The target is a ubiquitin-like domain-containing protein from an Acidobacteriota bacterium.

Target sequence: MSVTAIADHGFEVSDVTGQKVLSVSNVPDDVTVSDLVQGLVGRMRLPSNDAAGRPMSYHARLDREGRHLQGTERVRESLQPGDRLVLQPNVDAGSSRRSDGQV

Starting nanobody, numbered sequentially along the chain: EVQLVESGGGLVQPGGSLRLSCTASGMLINIKSMGWYRQAPGNQRELAATISSGGSTNYADSVKGRFTISRDKNTVYLQMNSLKPEDTAVYYCHLNKPLDPSMDLHYWGQGTQVTVSS

This is the structural model for those sequences.
Amino acid sequence: MSVTAIADHGFEVSDVTGQKVLSVSNVPDDVTVSDLVQGLVGRMRLPSNDAAGRPMSYHARLDREGRHLQGTERVRESLQPGDRLVLQPNVDAGSSRRSDGQV
Amino acid sequence: EVQLVESGGGLVQPGGSLRLSCTASGMLINIKSMGWYRQAPGNQRELAATISSGGSTNYADSVKGRFTISRDKNTVYLQMNSLKPEDTAVYYCHLNKPLDPSMDLHYWGQGTQVTVSS
């Protein structure tokens, strides 16, 4: 099985392991990627601190375009029904360890 | 987080009956609705039946009069009678909750196969 978001149920969001998956619909026009990510971290019970107790934050990777979304993008403008997002933790604010960057 | 576990699928002859069940666990406060969607090979996933938190039911035209959805707390049932070959599909349990702000979250089960064949 794999539950894939379809047009009637918006887009799919998962954690990096693929173990926590849900779909999101009815996103208001003014909701940004940053707003969405903040709302989902709590609902998906994603870690708020790393193993050393340091705060963690998250960004979203859009599968269809193979890119990390900027927090200021509007969800309704950047996402299509059936899209898949993966929520990935930010490791360090203002520095990058990987080509996918942190914003 | 919400997890959904389906059961009750199988192979049945036309005209037969099956009863699907789905139990939800996890963070179950403020459920808007639970229900069943189905997907036949090569088709889009489509609604079969839903039941709201207030008990209102909704059915696809193709199953009205043959399927009955019911809910007991965090378990939803789909009684499927007078089954036809066109009912052959994977049936997915579905749960809808609001997200704050007023966006909707949708959770899905793993799916259970229903096969209606002579």
């Amino acid at each position: 099985m794999s539950v894939t978001a379809i047009a009637d149920h918006g887009f799919e969001v998962s954690d990096v392991t693929g173990q926590k998956v849900l779909s999101v619909s009815n996103v208001p026009d003014d909701v940004t990627v940053s707003d969405l990510v903040q709302g989902l971290v709590g609902r998906m019970r994603l870690p708020s601190n790393d193993a050393a107790g340091r705060p963690m934050s998250y960004h979203a990777r859009l599968d269809r375009e193979g890119r990390h979304l900027q927090g200021t993008e509007r969800v309704r403008e950047s996402l299509q029904p059936g899209d898949r997002l993966v929520l990935q933790p930010n490791v360090d604010a203002g520095s990058s360890r990987r080509s996918d960057g942190q914003v | 987080e919400v997890q959904l576990v389906e059961s009750g699928g199988g192979l049945v002859q036309p005209g037969g009956s099956l009863r699907l069940s789905c139990t939800a666990s996890g963070m179950l406060i403020n459920i808007k609705s639970m229900g069943w969607y189905r997907q036949a090979p090569g088709n889009q996933r489509e609604l079969a039946a839903t039941i709201s938190s207030g008990g209102s039911t909704n059915y696809a035209d193709s199953v009205k009069g043959r399927f009955t959805i019911s809910r007991d707390k965090n378990t939803v049932y789909l009684q499927m009678n007078s089954l036809k070959p066109e009912d052959t599909a994977v049936y997915y349990c579905h749960l809808n909750k609001p997200l704050d702000p007023s966006m909707d979250l949708h959770y899905w089960g793993q799916g259970t196969q229903v096969t209606v064949s002579s």

All structures and binding outcomes described here are computed predictions, not measurements.

The first variant substitutes L to F at position 99, in the binder's CDR3 loop. The bottom line on this substitution is improved predicted binding. Leucine rests against G39, L40 and R43 on a target helix, and phenylalanine keeps the same partners, while binder D104 loses some packing against target N26. A flat ring may cover the surface left open by glycine better than leucine does, although the contacts alone do not explain the gain. This variant becomes the current lead.

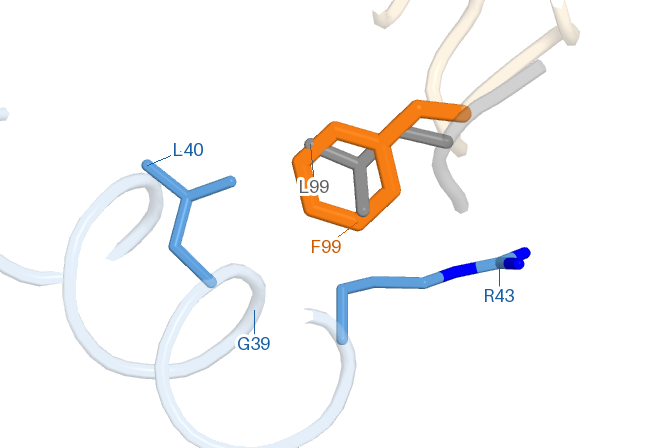
L to F at position 99 beside target G39, L40 and R43, with the old side chain in gray, the new one in orange and target residues in blue. Here and below, any dashes link polar atoms that lie close in one sampled model; the text follows the consensus of the predictions, so the two can differ.

The next substitution is P to M at position 101, also in CDR3. The variant's modelled grip on the target is tighter than before. Proline only grazes target V31, whereas methionine lies against both V31 and the helical residue D35. Its longer, flexible side chain probably reaches nonpolar surface that the compact proline ring cannot. M101 joins F99 in the current lead.

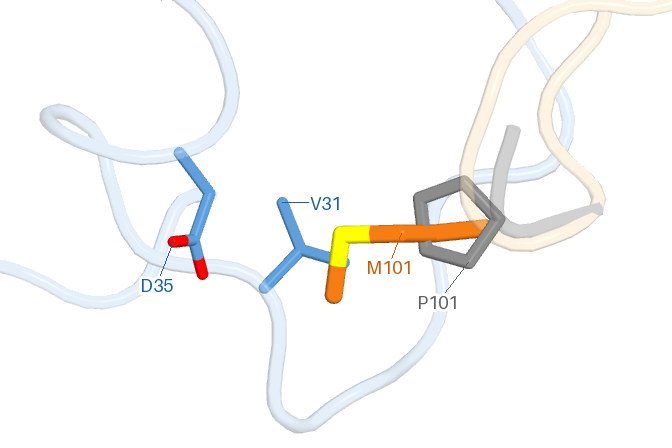
P to M at position 101, with target V31 and D35.

Carrying L to E at position 105, the nanobody is predicted to be a much weaker binder than the current lead. This CDR3 leucine sits against L22 on a target strand and R43 on the helix. With glutamate, no reliable bound arrangement emerges, so there are no new contacts to interpret. An acid might seem a natural partner for R43, but it would also put a charge beside the nonpolar L22, where shedding water is likely to be costly. Leucine stays.

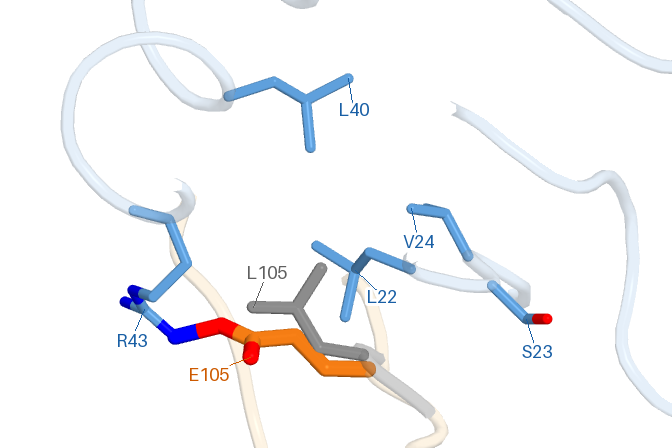
L to E at position 105, with target L22, S23, V24, L40 and R43.

With Y to T at position 107, the binder is expected to hold the target less firmly. The tyrosine, at the end of CDR3, leans on target L22, while threonine makes no consistent contact with the target. The shorter side chain apparently cannot reach the leucine that the aromatic ring helps to cover. The current lead keeps Y107.

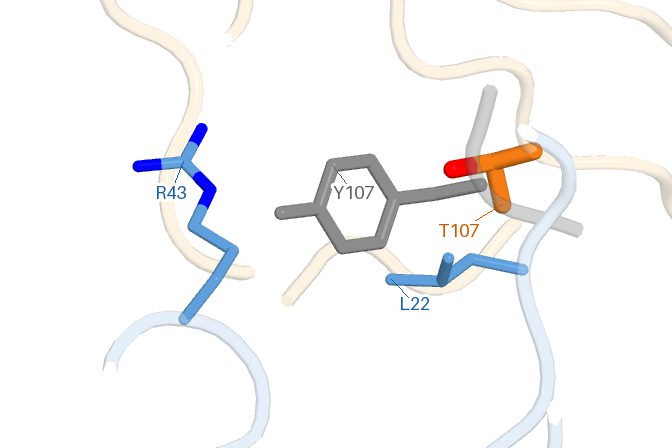
Y to T at position 107, with target L22 and R43.

For S to G at position 102, the bottom line is better predicted binding. Serine and glycine both make only glancing contact with target N26, so the contacts offer no explanation. Glycine tolerates backbone angles that other residues disfavor, and it may ease the turn of CDR3 between M101 and M103. The substitution is carried forward, giving a current lead with F99, M101 and G102.

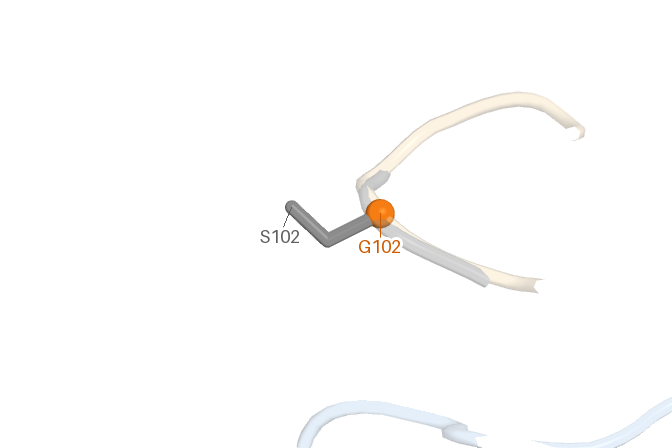
S to G at position 102, with no target residue near enough to be drawn.

After F to G at position 99, the variant's computed grip is about as tight as before. Removing the ring gives up the packing against target G39 and L40 and leaves only a faint contact with R43. Binder M103 also loses target V31, and binder L105 loses target L22. However, binder D100 now forms a salt bridge with R43, which may offset these losses. A ring at position 99 therefore appears dispensable if the loop can engage the helix another way. With no clear gain, the current lead retains F99.

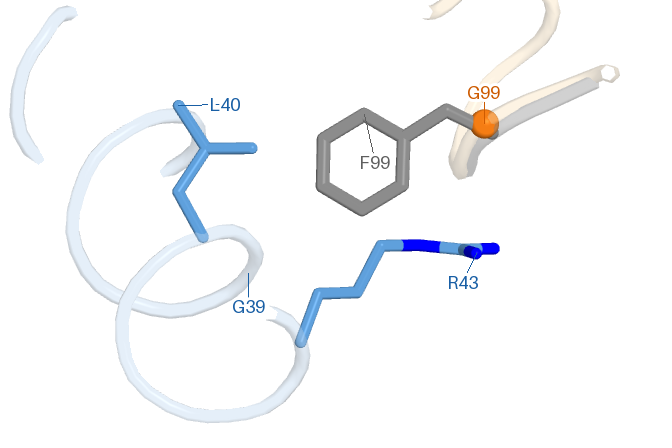
F to G at position 99, with target G39, L40 and R43.

Carrying H to N at position 106, the nanobody is probably a weaker binder than the current lead, according to the prediction. This CDR3 histidine pairs its backbone with that of target S23, hydrogen-bonds to S25, and packs against H9 and S23. Asparagine preserves the hydrogen bonds but not the packing. Nearby, binder Y37 loses its hydrogen bond to target H9 and binder H94 loses contact with the same residue, while M101 parts from target V31. The ring thus seems to provide a fit around H9 that hydrogen bonding alone cannot replace, and H106 is retained.

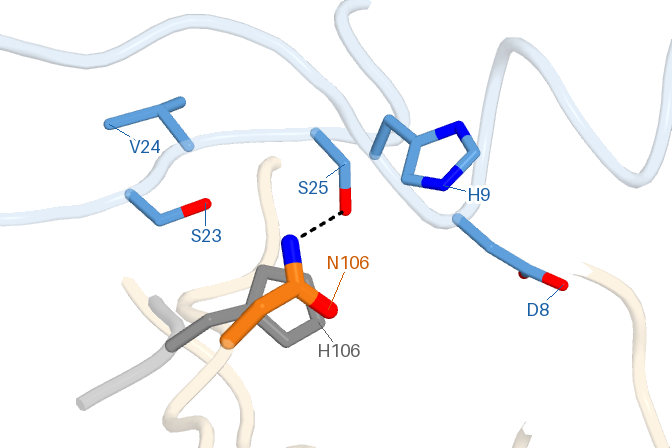
H to N at position 106, with target D8, H9, S23, V24 and S25.

With M to L at position 103, the binder holds the target far less firmly in the model. Methionine extends from CDR3 into a nonpolar patch formed by target V24, V27, V31 and L36. Leucine still meets V24 and V27 but misses V31 and L36. Binder Y107 gains a hydrogen bond to target R43, and binder Y37 loses the one to H9. Since both side chains are hydrophobic, the likely difference is shape: unbranched methionine can reach parts of the patch that the shorter, forked leucine cannot. M103 remains in place.

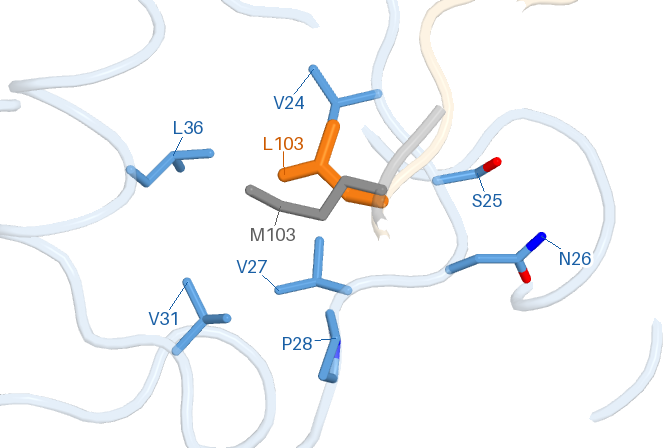
M to L at position 103, with target V24, V27, V31, L36 and their neighbors.

The bottom line on F to Y at position 99 is poorer predicted binding. Tyrosine still lies against target L40 and R43, but a hydrogen bond to the backbone of G39 replaces the packing on that residue. Binder E1 gains contact and a salt bridge with R43, while binder M103 loses target V31. Accommodating the hydroxyl may shift the loop at a cost that the new polar contacts do not repay. The glycine variant also loses the V31 contact without a predicted penalty, so that loss is unlikely to be the whole explanation. The current lead is unchanged.

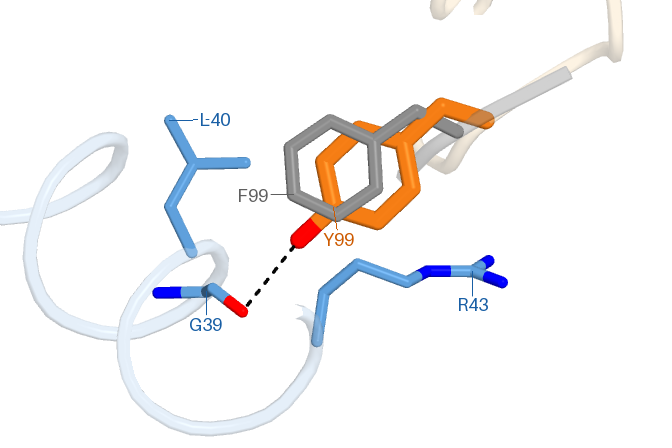
F to Y at position 99, with target G39, L40 and R43.

With H to R at position 106, the variant's predicted grip is much looser than that of the current lead. Arginine keeps the backbone pairing with target S23 and adds a hydrogen bond to the backbone of H9, but it gives up histidine's packing and the hydrogen bond to S25. As with asparagine, the Y37 hydrogen bond and H94 contact to target H9 disappear, as does the contact of M101 with target V31. Together, these variants suggest that the site suits a compact polar ring, and losing the S25 bond may help explain why arginine fares worse. Histidine is kept.

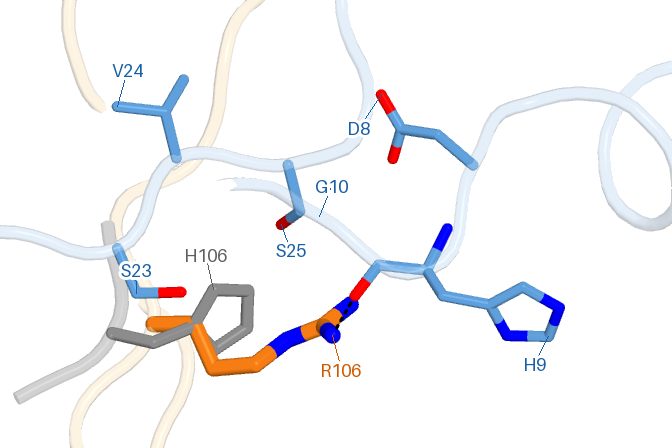
H to R at position 106, with target H9, S23, S25 and their neighbors.

Carrying M to R at position 103, the nanobody is expected to be a far weaker binder than the current lead. Methionine's contacts are with target V24, V27, V31 and L36, whereas the arginine variant cannot be placed on the target with confidence. Arginine is long and flexible, but its charged tip would probably find little compensation among these hydrocarbon side chains. Taken with the leucine result, this suggests that the site needs both reach and nonpolar character. The substitution is discarded.

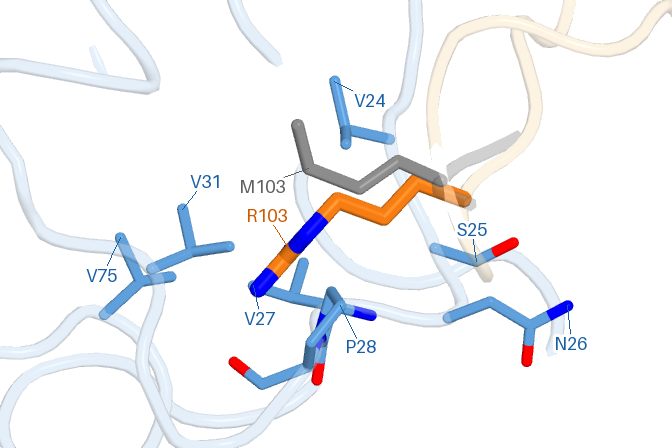
M to R at position 103, laid onto the current lead's pose, with target V24, V27, V31 and their neighbors.

With P to N at position 98, the modelled binder holds the target much less firmly. In the current lead this CDR3 proline only brushes target R43, and asparagine does the same. Farther along the loop, binder D104 loses its hydrogen bond to target N26. So large an effect from so marginal a contact suggests an indirect role, with proline restricting the backbone and helping to position the residues that follow. P98 stays.

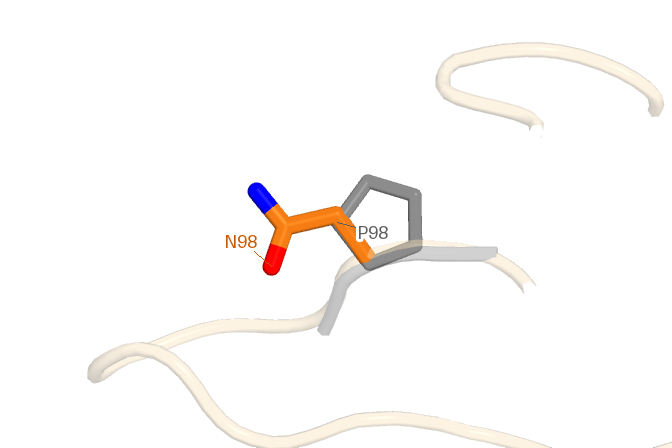
P to N at position 98, with no target residue within drawing range.

For P to R at position 98, the bottom line is weaker computed binding, though the drop is smaller than with asparagine. Proline's light touch on target R43 is lost, and arginine finds no lasting partner. Loss of backbone restraint is again a plausible cause, but the contacts do not explain why arginine is less damaging. The current lead keeps its proline.

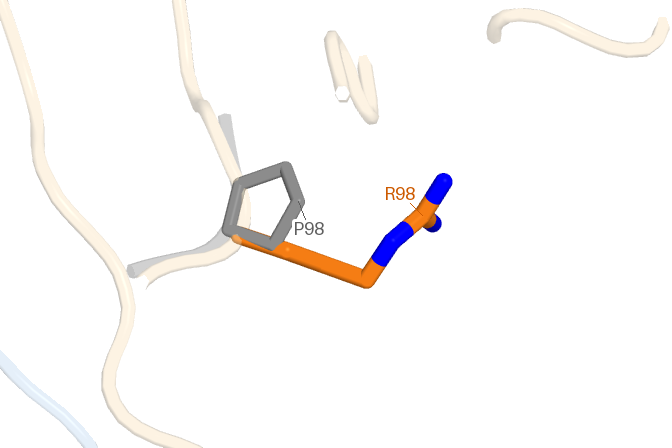
P to R at position 98, where no target residue is close enough to show.

After P to Q at position 98, the variant's expected grip is far looser than before. Glutamine makes no stable contact in place of proline's marginal one with target R43, and binder M103 loses target V31. Because neutral and charged replacements alike fall short, the common factor appears to be removal of the proline ring and the loop shape it supports. This substitution is also set aside.

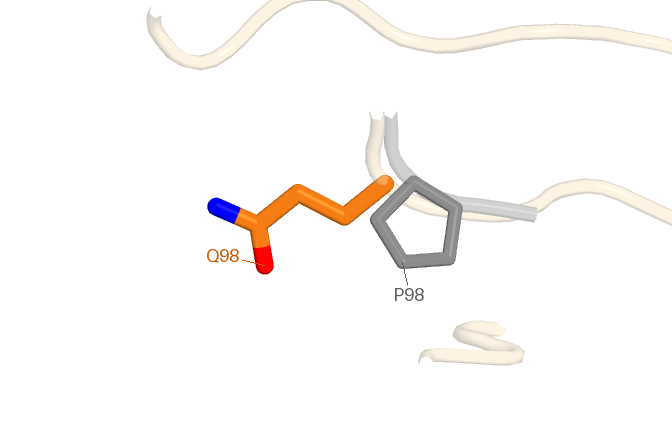
P to Q at position 98, with no target residue lying near enough to appear.

Carrying L to F at position 105, the nanobody is predicted to be a much weaker binder than the current lead. Leucine fits against target L22 and R43, but the phenylalanine variant yields no dependable complex. Unlike glutamate, phenylalanine preserves the nonpolar character, so its larger, rigid ring may simply not fit between strand and helix. L105 is retained.

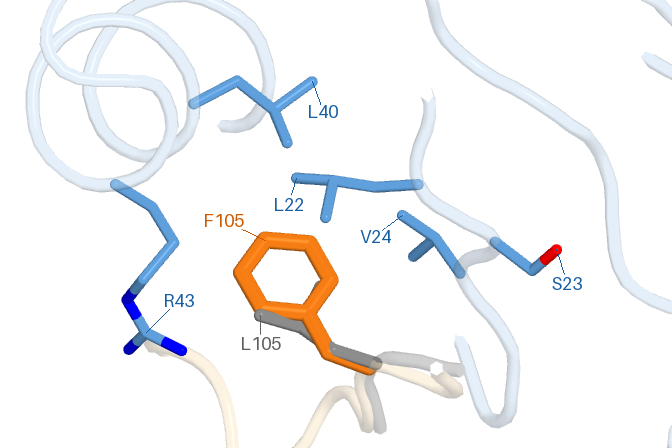
L to F at position 105, with target L22, S23, V24, L40 and R43.

With G to D at position 102, the binder holds the target far less firmly in the prediction. Glycine has only a fleeting contact with target N26, and with aspartate the binding position becomes too uncertain to interpret. Aspartate may strain the turn, and it would bring a negative charge toward the target loop that carries D29 and D30. Strain would also fit the advantage of glycine over serine, though neither explanation is established. G102 remains.

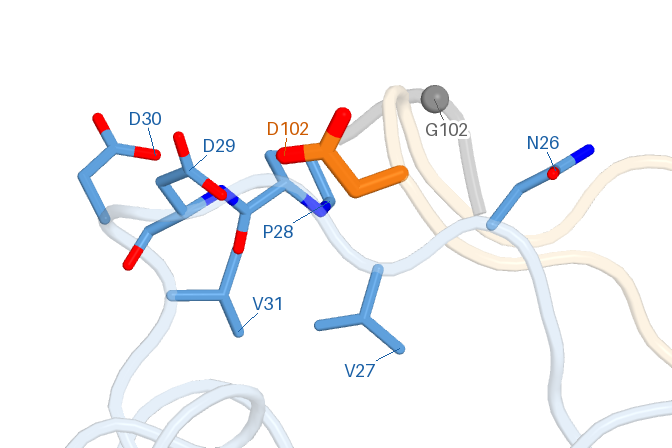
G to D at position 102, laid onto the current lead's pose, with target N26, V27, P28, D29, D30 and V31.

The best design overall combines L to F at position 99, P to M at position 101 and S to G at position 102. It is predicted to bind far better than the starting nanobody, and its interface is modelled with confidence.

Final sequence: EVQLVESGGGLVQPGGSLRLSCTASGMLINIKSMGWYRQAPGNQRELAATISSGGSTNYADSVKGRFTISRDKNTVYLQMNSLKPEDTAVYYCHLNKPFDMGMDLHYWGQGTQVTVSS

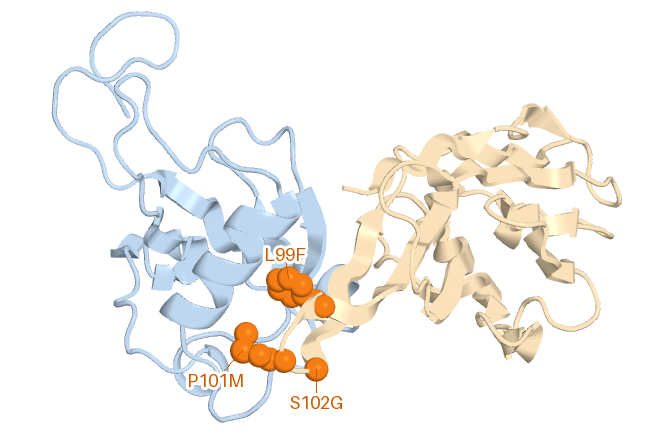
The whole final complex, with the target in pale blue, the binder in pale orange and the side chains that differ from the start as orange spheres.

For this target, the predictions favor a CDR3 that pairs with the exposed strand and covers the nonpolar surface beside it. Binder D104 and H106 make the backbone hydrogen bonds to target S25 and S23, and the H106 ring meets target H9 alongside binder Y37, H94 and W108. Position 103 favors a long, unbranched, nonpolar methionine against target V24, V27, V31 and L36, with M101 extending the coverage to D35. Target L22 is best served by leucine at position 105 and a large side chain such as tyrosine at 107. Against the helix at G39, L40 and R43, phenylalanine at position 99 is preferred to leucine or tyrosine, although glycine does about as well. Proline at 98 and glycine at 102 are favored despite making little contact, probably because they shape the loop.

The predictions argue against the charged residues tried at positions 102, 103, 105 and 106, and against replacing P98, shortening Y107 or exchanging the H106 ring for an amide. They also disfavor the seemingly conservative leucine at 103 and phenylalanine at 105, where the shape of the side chain appears to matter as much as its hydrophobicity.